The target is an Lrp/AsnC family transcriptional regulator from Pseudomonadota.

Target sequence: MEAAEQVPELSAQDKKILKALQEDGRLSNADLAKKVGLSPSACWNHTRRLFDSGVIKGVHALVDPKAVQRETAVLVGIVLDRSTQDSFADFAKAARALPQVLECFLVAGEVDYFLKIRVRDLNAFNRFHSEKILALPGVRQVRTFFVLDEIKTDGLLAF

Starting minibinder sequence: SKMSKAERYALMLKQIKNMIENLRKRIKEAEGDSDRQELLKESKENIEEAYEFIFQLLMKELANQ

Predicted starting complex, target first:
């Protein structure tokens, strides 16, 4: 809330920095400055502000799921029992605690939540489904979508 | 390392069949809990539909060989 009120509109130079760092987060300040046409000191000041303001949320490695035995992706749609108060909050809290759940979206539609899950293989998913998904609070229906192919992942923001 | 589409689908079907059997057992274990059985039965039916879809994809791949 407070950070959003203090974040000014992004300059063209800010956008060049953001685009460059999206493509290569390991750029040194010197290389970044050269790439975007700024002095090293100006680039450092712009970049620091983008980090401090939270416009850059962080710098992380993109890990190949296959290399860490997490090759299998499964999407799961959840319908909650709406007769219970706080069912949505209880579900969200429990889902957030599951490390196999990489993304969890409250949606408007035929399901209430969509989960993106990563596991070793479908045998591991079977155990996770039985032990964790079906035990999530307030669940009335579970709809499983097996991912057959990952056409595009790790997309960069266009702006 | 590079499995063919047919090999991937066959492996998926084997593993999904294990999941369907697990759900069948859990439905039996949930006897007396009708809400639990209904959740499990619906999940099993959804997964059986996915099994059939992937089976058709496998058959198409094998027909192209």
């Amino acid at each position: 809330m407070e950070a959003a009120e203090q974040v000014p509109e992004l300059s063209a130079q800010d956008k060049k920095i953001l685009k460059a760092l999206q493509e290569d987060g390991r750029l040194s300040n010197a290389d970044l400055a050269k790439k975007v046409g700024l002095s090293p000191s100006a680039c450092w000041n712009h970049t620091r502000r983008l980090f401090d303001s939270g416009v850059i949320k962080g710098v992380h490695a993109l890990v190949d799921p296959k290399a860490v035995q997490r090759e299998t992706a499964v999407l799961v749609g959840i319908v909650l029992d709406r007769s219970t108060q706080d069912s949505f909050a209880d579900f969200a809290k429990a889902a957030r605690a599951l490390p196999q759940v990489l993304e969890c979206f409250l949606v408007a539609g035929e399901v209430d939540y969509f989960l993106k899950i990563r596991v070793r293989d479908l045998n591991a998913f079977n155990r996770f489904h039985s032990e964790k998904i079906l035990a999530l609070p307030g669940v009335r229906q579970v709809r499983t979508f097996f991912v057959l192919d990952e056409i595009k992942t790790d997309g960069l923001l266009a702006f | 390392s590079k499995m063919s589409k047919a090999e991937r689908y066959a492996l998926m079907l084997k593993q999904i069949k294990n999941m369907i059997e697990n759900l069948r057992k859990r439905i039996k274990e949930a006897e007396g809990d009708s809400d639990r059985q209904e959740l499990l039965k619906e999940s099993k039916e959804n997964i059986e539909e996915a099994y059939e879809f992937i089976f058709q994809l496998l058959m198409k791949e094998l027909a192209n060989q």

All structures and binding changes here are computed predictions, and none is measured in the lab.

By the model's reckoning, the Ile47Tyr mutant is a weaker binder than the parent sequence, meaning the best design so far. On the binder's second helix, tyrosine touches the target's Thr144 and Phe146, just as isoleucine does. On the first helix, however, Gln15 and Ile16 lose contacts with the target's Leu122 and Asn123, suggesting that the larger ring shifts the fit.

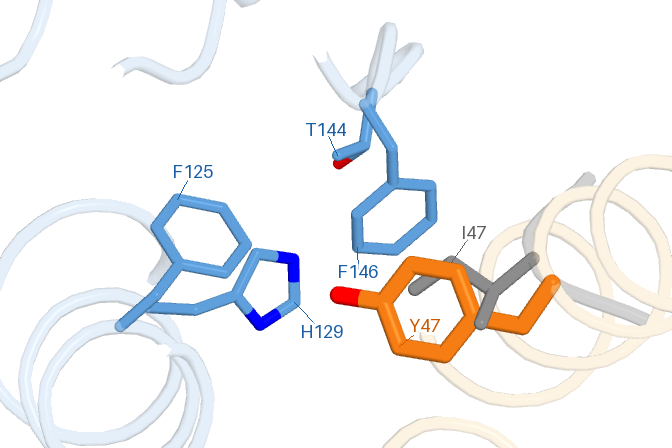
Ile47Tyr beside the target's His129, Thr144 and Phe146, with the old side chain gray, the new one orange and target residues blue. Throughout, dashed lines are the polar contacts of just the one model drawn; the text counts only contacts that most of the models share.

The predicted verdict on Gln15Lys/Leu23Asp/Glu42Leu is reduced binding. Lys15 lacks glutamine's hydrogen bond to the backbone of the target's Leu122, and Asp23 gives up leucine's light touch on His129 and Leu134. Leu42 still meets the target's Gln141. The binder's Asn22 also loses its hydrogen bonds, so weaker polar anchoring of the first helix may be responsible.

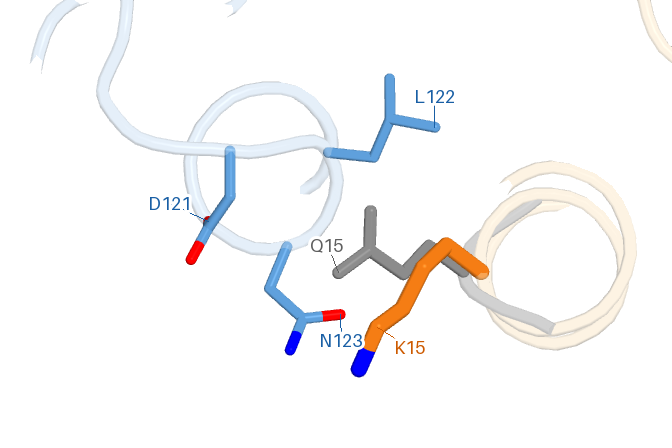
Gln15Lys near the target's Asp121, Leu122 and Asn123.

Relative to the parent sequence, Arg26Met makes a better predicted binder. Arginine, on the first helix, hydrogen-bonds to the backbone of the target's Ser130. Methionine gives up that bond but lies against both Ser130 and Leu134, while the binder's Leu23 settles against His129. A flexible, nonpolar chain seems to suit this partly hydrophobic patch. The mutant becomes the parent sequence.

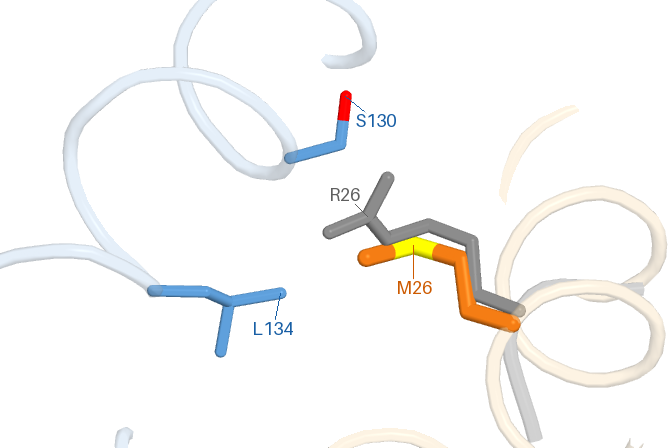
Arg26Met with the target's Ser130 and Leu134.

With Ile47Met/Ala50Phe, binding drops sharply, per the model. Both residues already touch the target's Phe146; Met47 now adds His129 and Thr144, and Phe50 adds Leu148. Yet the binder's Gln15 and Ile16 lose the same contacts as with Ile47Tyr. Extra bulk on the second helix may pry the first away from the target.

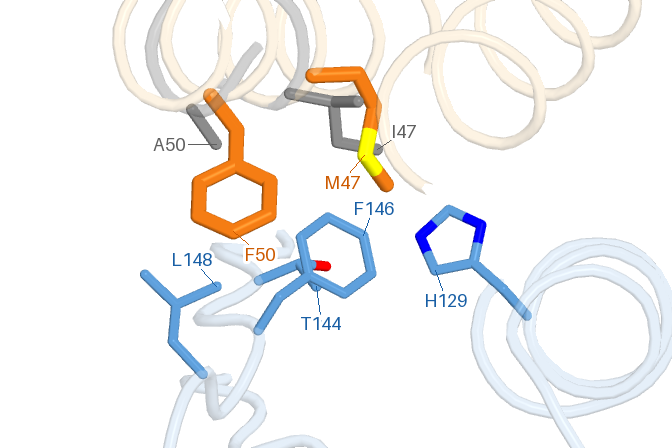
Ile47Met/Ala50Phe among the target's His129, Thr144, Phe146 and Leu148.

The model rates Gln15Ser/Ile16Met/Leu39Ile a weaker binder than its parent. Ser15 hydrogen-bonds to the target's Asn123 instead of the Leu122 backbone, and Met16 keeps Phe146 but loses Leu122. Leu39 spans the target's Leu134, Val139, Arg140 and Gln141, whereas isoleucine, which branches closer to the backbone, retains only Arg140. Thinner packing is a likely cost.

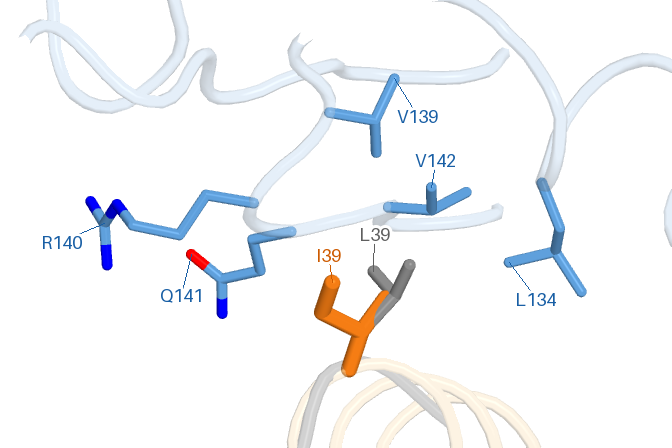
Leu39Ile near the target's Leu134 and Val139 to Val142.

For Arg8Gln/Leu23Phe, the computed verdict is reduced binding. Neither residue at binder position 8 holds a lasting contact, and Phe23 meets the target's His129 as leucine does. The binder's Ser43, though, loses its hydrogen bond to His129, and Leu40 leaves the target's Leu134. The ring may crowd these neighbors.

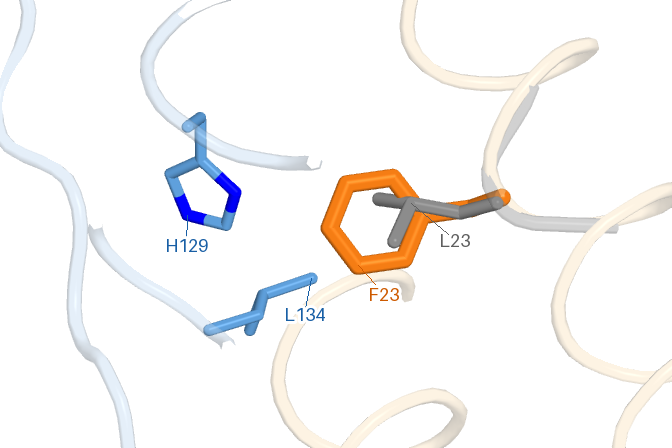
Leu23Phe with the target's His129 and Leu134.

Compared with the parent sequence, Ala10Arg/Asn46Ser/Ala50Gln is expected to bind better. Binder position 10 stays clear of the target. Ser46 lets go of the target's Arg143 but keeps asparagine's hydrogen bond to the Thr144 backbone. Where alanine touches only Phe146, Gln50 runs along the target's strand from Thr144 to Phe146 and hydrogen-bonds to the Phe146 backbone.

An exposed strand edge offers backbone partners for an amide, which plausibly outweighs the hydrogen bonds lost by the binder's Gln15 and Ser43. The mutations are not tested separately, and all three carry forward.

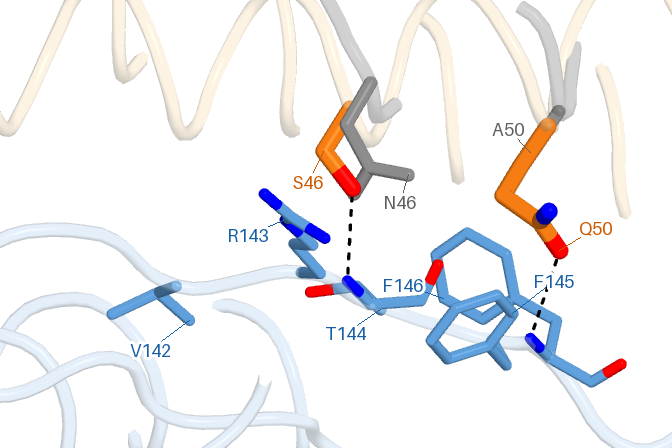
Asn46Ser/Ala50Gln along the target's Val142 to Phe146.

Under Arg8Tyr/Met26Asp/Ser43Thr, modelled binding falls steeply. Tyr8 and Thr43 firm up faint contacts with the target's Leu148 and Leu134, respectively. Asp26, short and charged, loses methionine's hold on Ser130, and the binder's Asn22 and Leu23 release the target's Asn126 and His129. This stretch of the first helix appears to come loose.

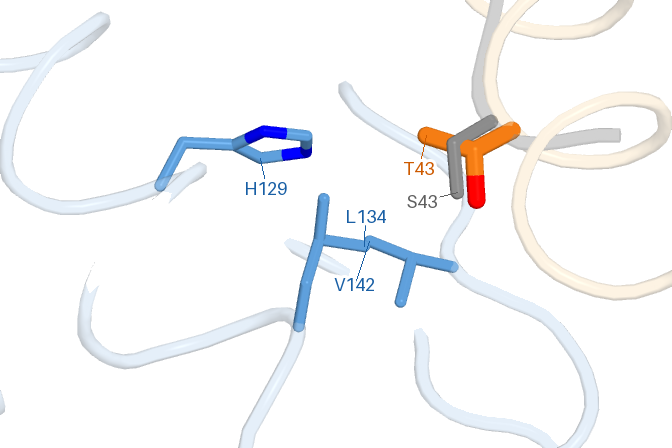
Ser43Thr near the target's His129, Leu134 and Val142.

As the model has it, Leu23Val/Ile54Leu binds more weakly than the parent sequence. The shorter Val23 only grazes the target's His129, while Leu54 preserves isoleucine's contact with Leu148. The binder's Ile47 also slips off the target's Thr144. Ser43 regains its bond to His129, but apparently this does not offset the looser packing.

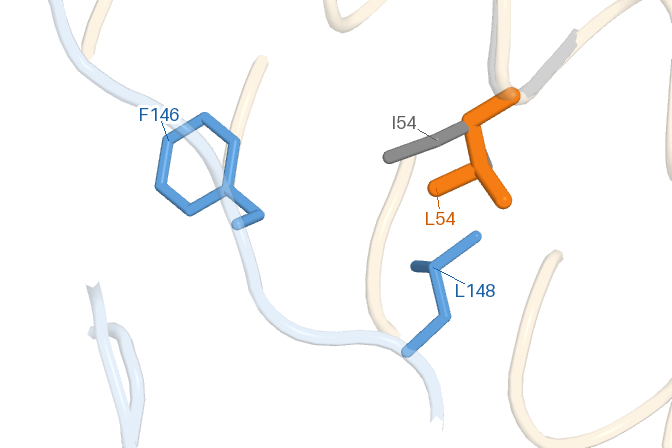
Ile54Leu beside the target's Phe146 and Leu148.

The predicted verdict on Leu57Met is essentially unchanged binding. Leucine just brushes the target's Leu148, and methionine makes no persistent contact, although the binder's Phe53 and Ile54 pick up Leu148 and Phe146, respectively. Position 57 seems peripheral, and the parent keeps its leucine.

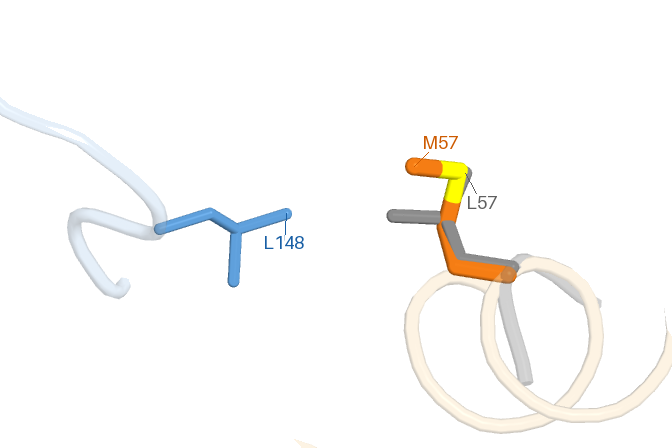
Leu57Met near the target's Leu148.

Against the parent sequence, Leu39Met/Ile47Lys/Phe53Ala makes a much poorer binder in the model. Met39 loses the target's Gln141, and Ala53 drops a marginal contact with Leu148. Lys47 hydrogen-bonds to His129 and Thr144 but abandons Phe146, while the binder's Asn22 and Arg36 lose their bonds to the target. Placing a charge where isoleucine covers an aromatic ring is probably costly.

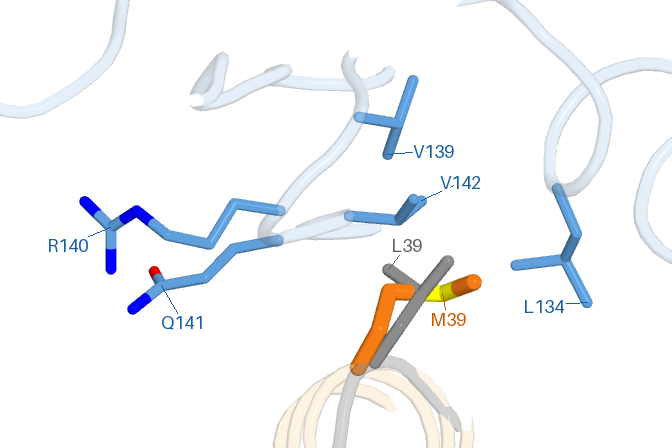
Leu39Met near the target's Leu134 and Val139 to Val142.

With Asn18His/Asn22Ser/Ile47Tyr, predicted binding drops a long way. His18 loses a faint touch on the target's Asn123 and Asn126, and the shorter Ser22 makes no hydrogen bond to Asn126. Tyr47 bonds to Asn126 instead, as the binder's Met19 comes away from the target's Phe125 and Phe146. Once more, tyrosine at 47 accompanies a disturbed first helix.

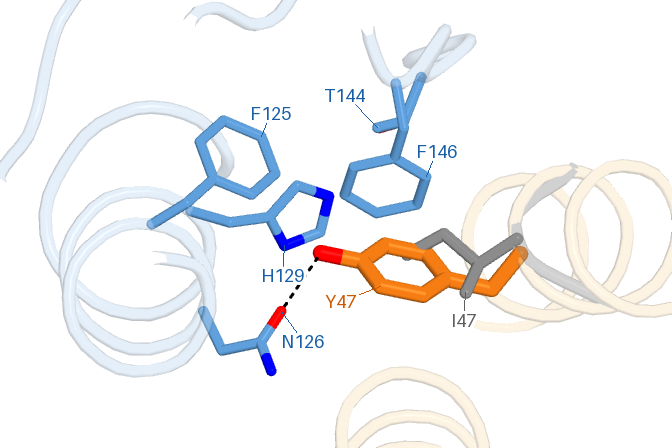
Ile47Tyr among the target's Phe125, Asn126, His129, Thr144 and Phe146.

By the model's estimate, Arg8Met/Met26Phe is a weaker binder than the parent. Met8 skims the target's Leu148 as arginine does, and Phe26 rests on Ser130 as methionine does. The contacts do not explain the decline.

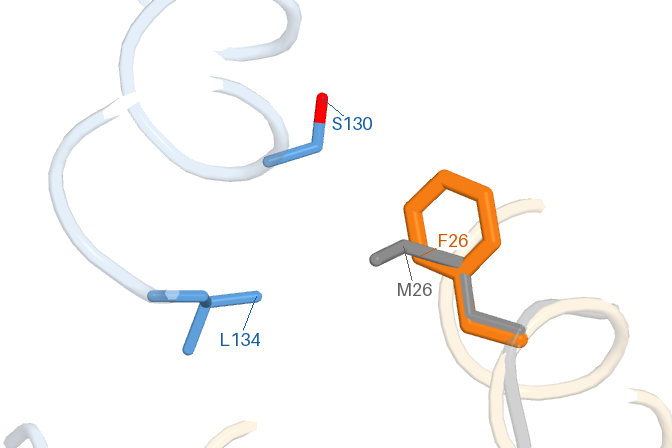
Met26Phe with the target's Ser130 and Leu134.

The computed verdict on Met12Ala is reduced binding. Methionine reaches from the first helix to the target's Leu122 and Leu148, whereas alanine scarcely reaches Leu122. With no other mutation present, this points to the value of a long nonpolar side chain between those leucines.

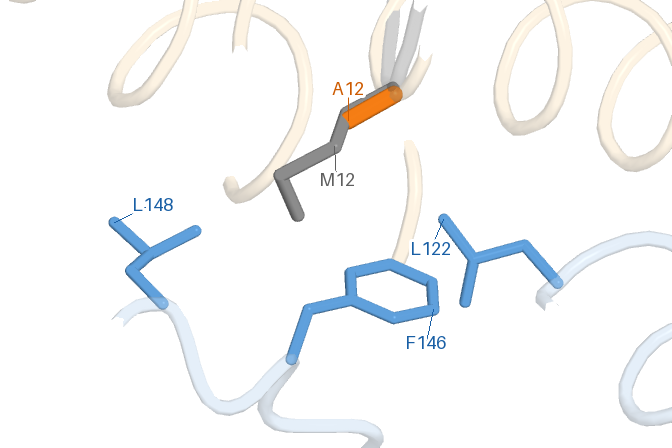
Met12Ala near the target's Leu122, Phe146 and Leu148.

Relative to the parent sequence, Ser46Leu gives a poorer predicted binder. Leucine leans on the target's Arg143, but its side chain cannot replace serine's hydrogen bond to the Thr144 backbone. The binder's Gln50 also loses Thr144. Gains at the binder's Gln15 and Met26 do not seem to repay this weaker hold on the strand.

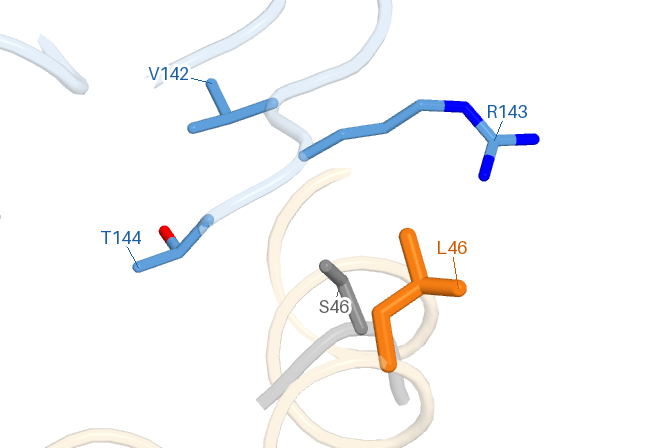
Ser46Leu beside the target's Val142, Arg143 and Thr144.

With Asn22Leu/Leu23Ser/Ser46Val, binding falls, per the model. Leu22 forfeits the hydrogen bond to the target's Asn126, and Ser23 loses His129. Val46, like leucine before it, trades the Thr144 backbone bond for contact with Arg143, and the binder's Gln50 loses its bond to Phe146. This fits a preference for a polar residue at 46, though the other mutations may contribute.

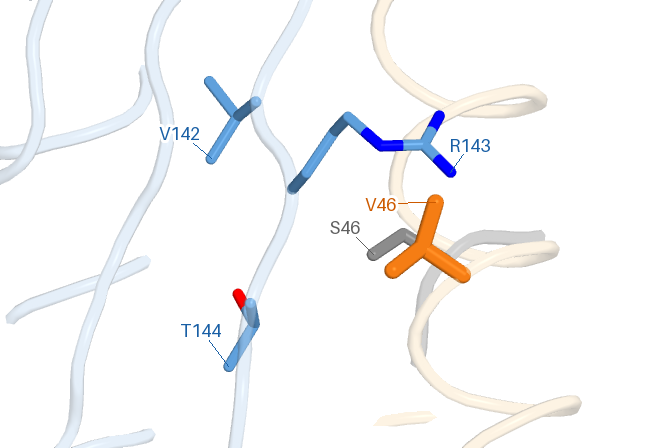
Ser46Val beside the target's Val142, Arg143 and Thr144.

The model reckons Met19Ile/Glu42Gly a stronger binder than the parent sequence. Ile19 keeps the target's Asn126 and Phe146 but gives up Phe125 and His129, and Gly42 leaves Gln141 and only brushes Val142. Meanwhile, the binder's Gln15 recovers contact with the target's Asn123, and Ser43 its hydrogen bond to His129. More compact side chains may let the helices seat better, though neither mutation can be credited alone. Both enter the parent sequence.

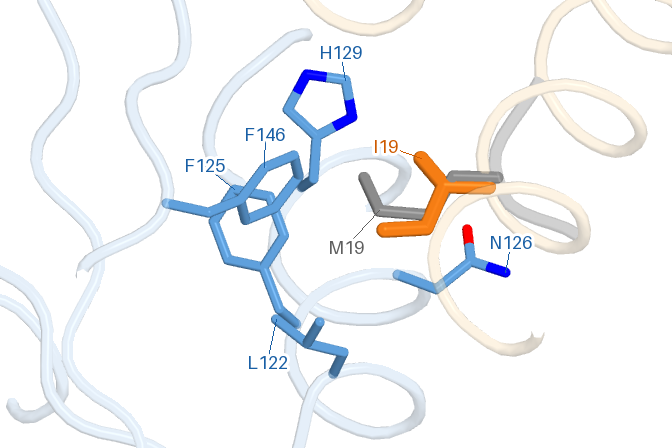
Met19Ile among the target's Leu122, Phe125, Asn126, His129 and Phe146.

For Gln50Arg, the predicted verdict is reduced binding. Arginine still touches the target's Phe146, but loses Thr144, Phe145 and the hydrogen bond to the Phe146 backbone. Glutamine's length and neutral amide appear better matched to this strand.

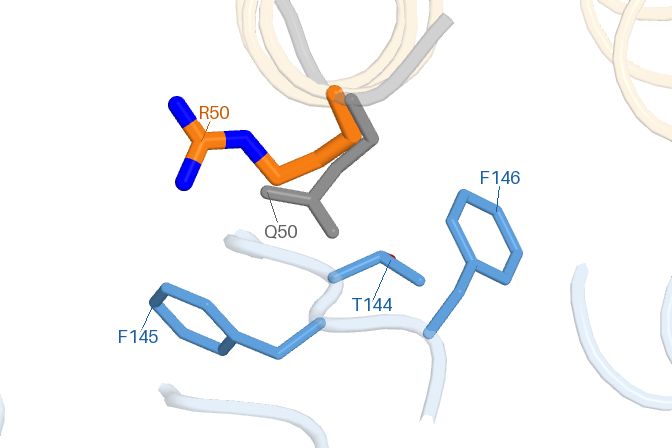
Gln50Arg along the target's Thr144, Phe145 and Phe146.

The best design overall carries Ala10Arg/Met19Ile/Arg26Met/Glu42Gly/Asn46Ser/Ala50Gln. It is predicted to bind far better than the starting sequence, with a confidently modelled interface.

Final sequence: SKMSKAERYRLMLKQIKNIIENLRKMIKEAEGDSDRQELLKGSKESIEEQYEFIFQLLMKELANQ

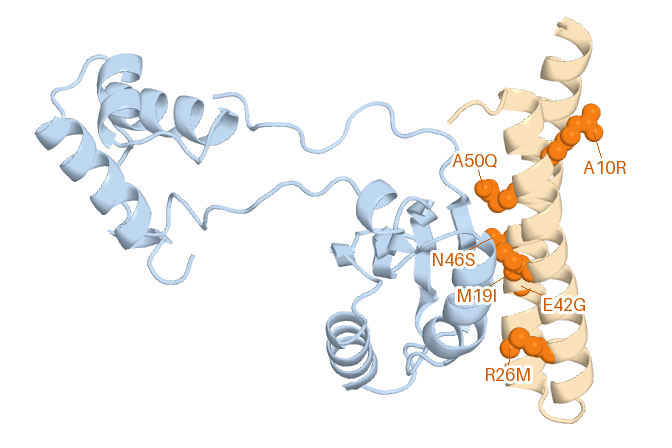
The final complex, with the target pale blue, the binder pale orange and side chains that differ from the start as orange spheres.

The predictions favor a binder that covers the target's Leu122, Phe146 and Leu148 with aliphatic side chains: a long Met12, and isoleucines at 16, 19, 47 and 54. Around the target's His129, Ser130 and Leu134, they favor leucines at binder positions 23 and 39 and a flexible, uncharged Met26. They also favor well-placed polar groups, with Ser46 and Gln50 bonding to the target's strand backbone at Thr144 and Phe146, Asn22 to Asn126, Ser43 to His129, and Arg36 to the Leu134 backbone.

The single mutations argue against shrinking binder position 12, or placing tyrosine at 47, leucine at 46 or arginine at 50. Less directly, the combined mutants argue against aspartate at 23 or 26, lysine at 47, and replacing Asn22 or Leu39. In these models, a new contact tends to be a poor bargain when it unseats either helix or costs a hydrogen bond to the target's strand.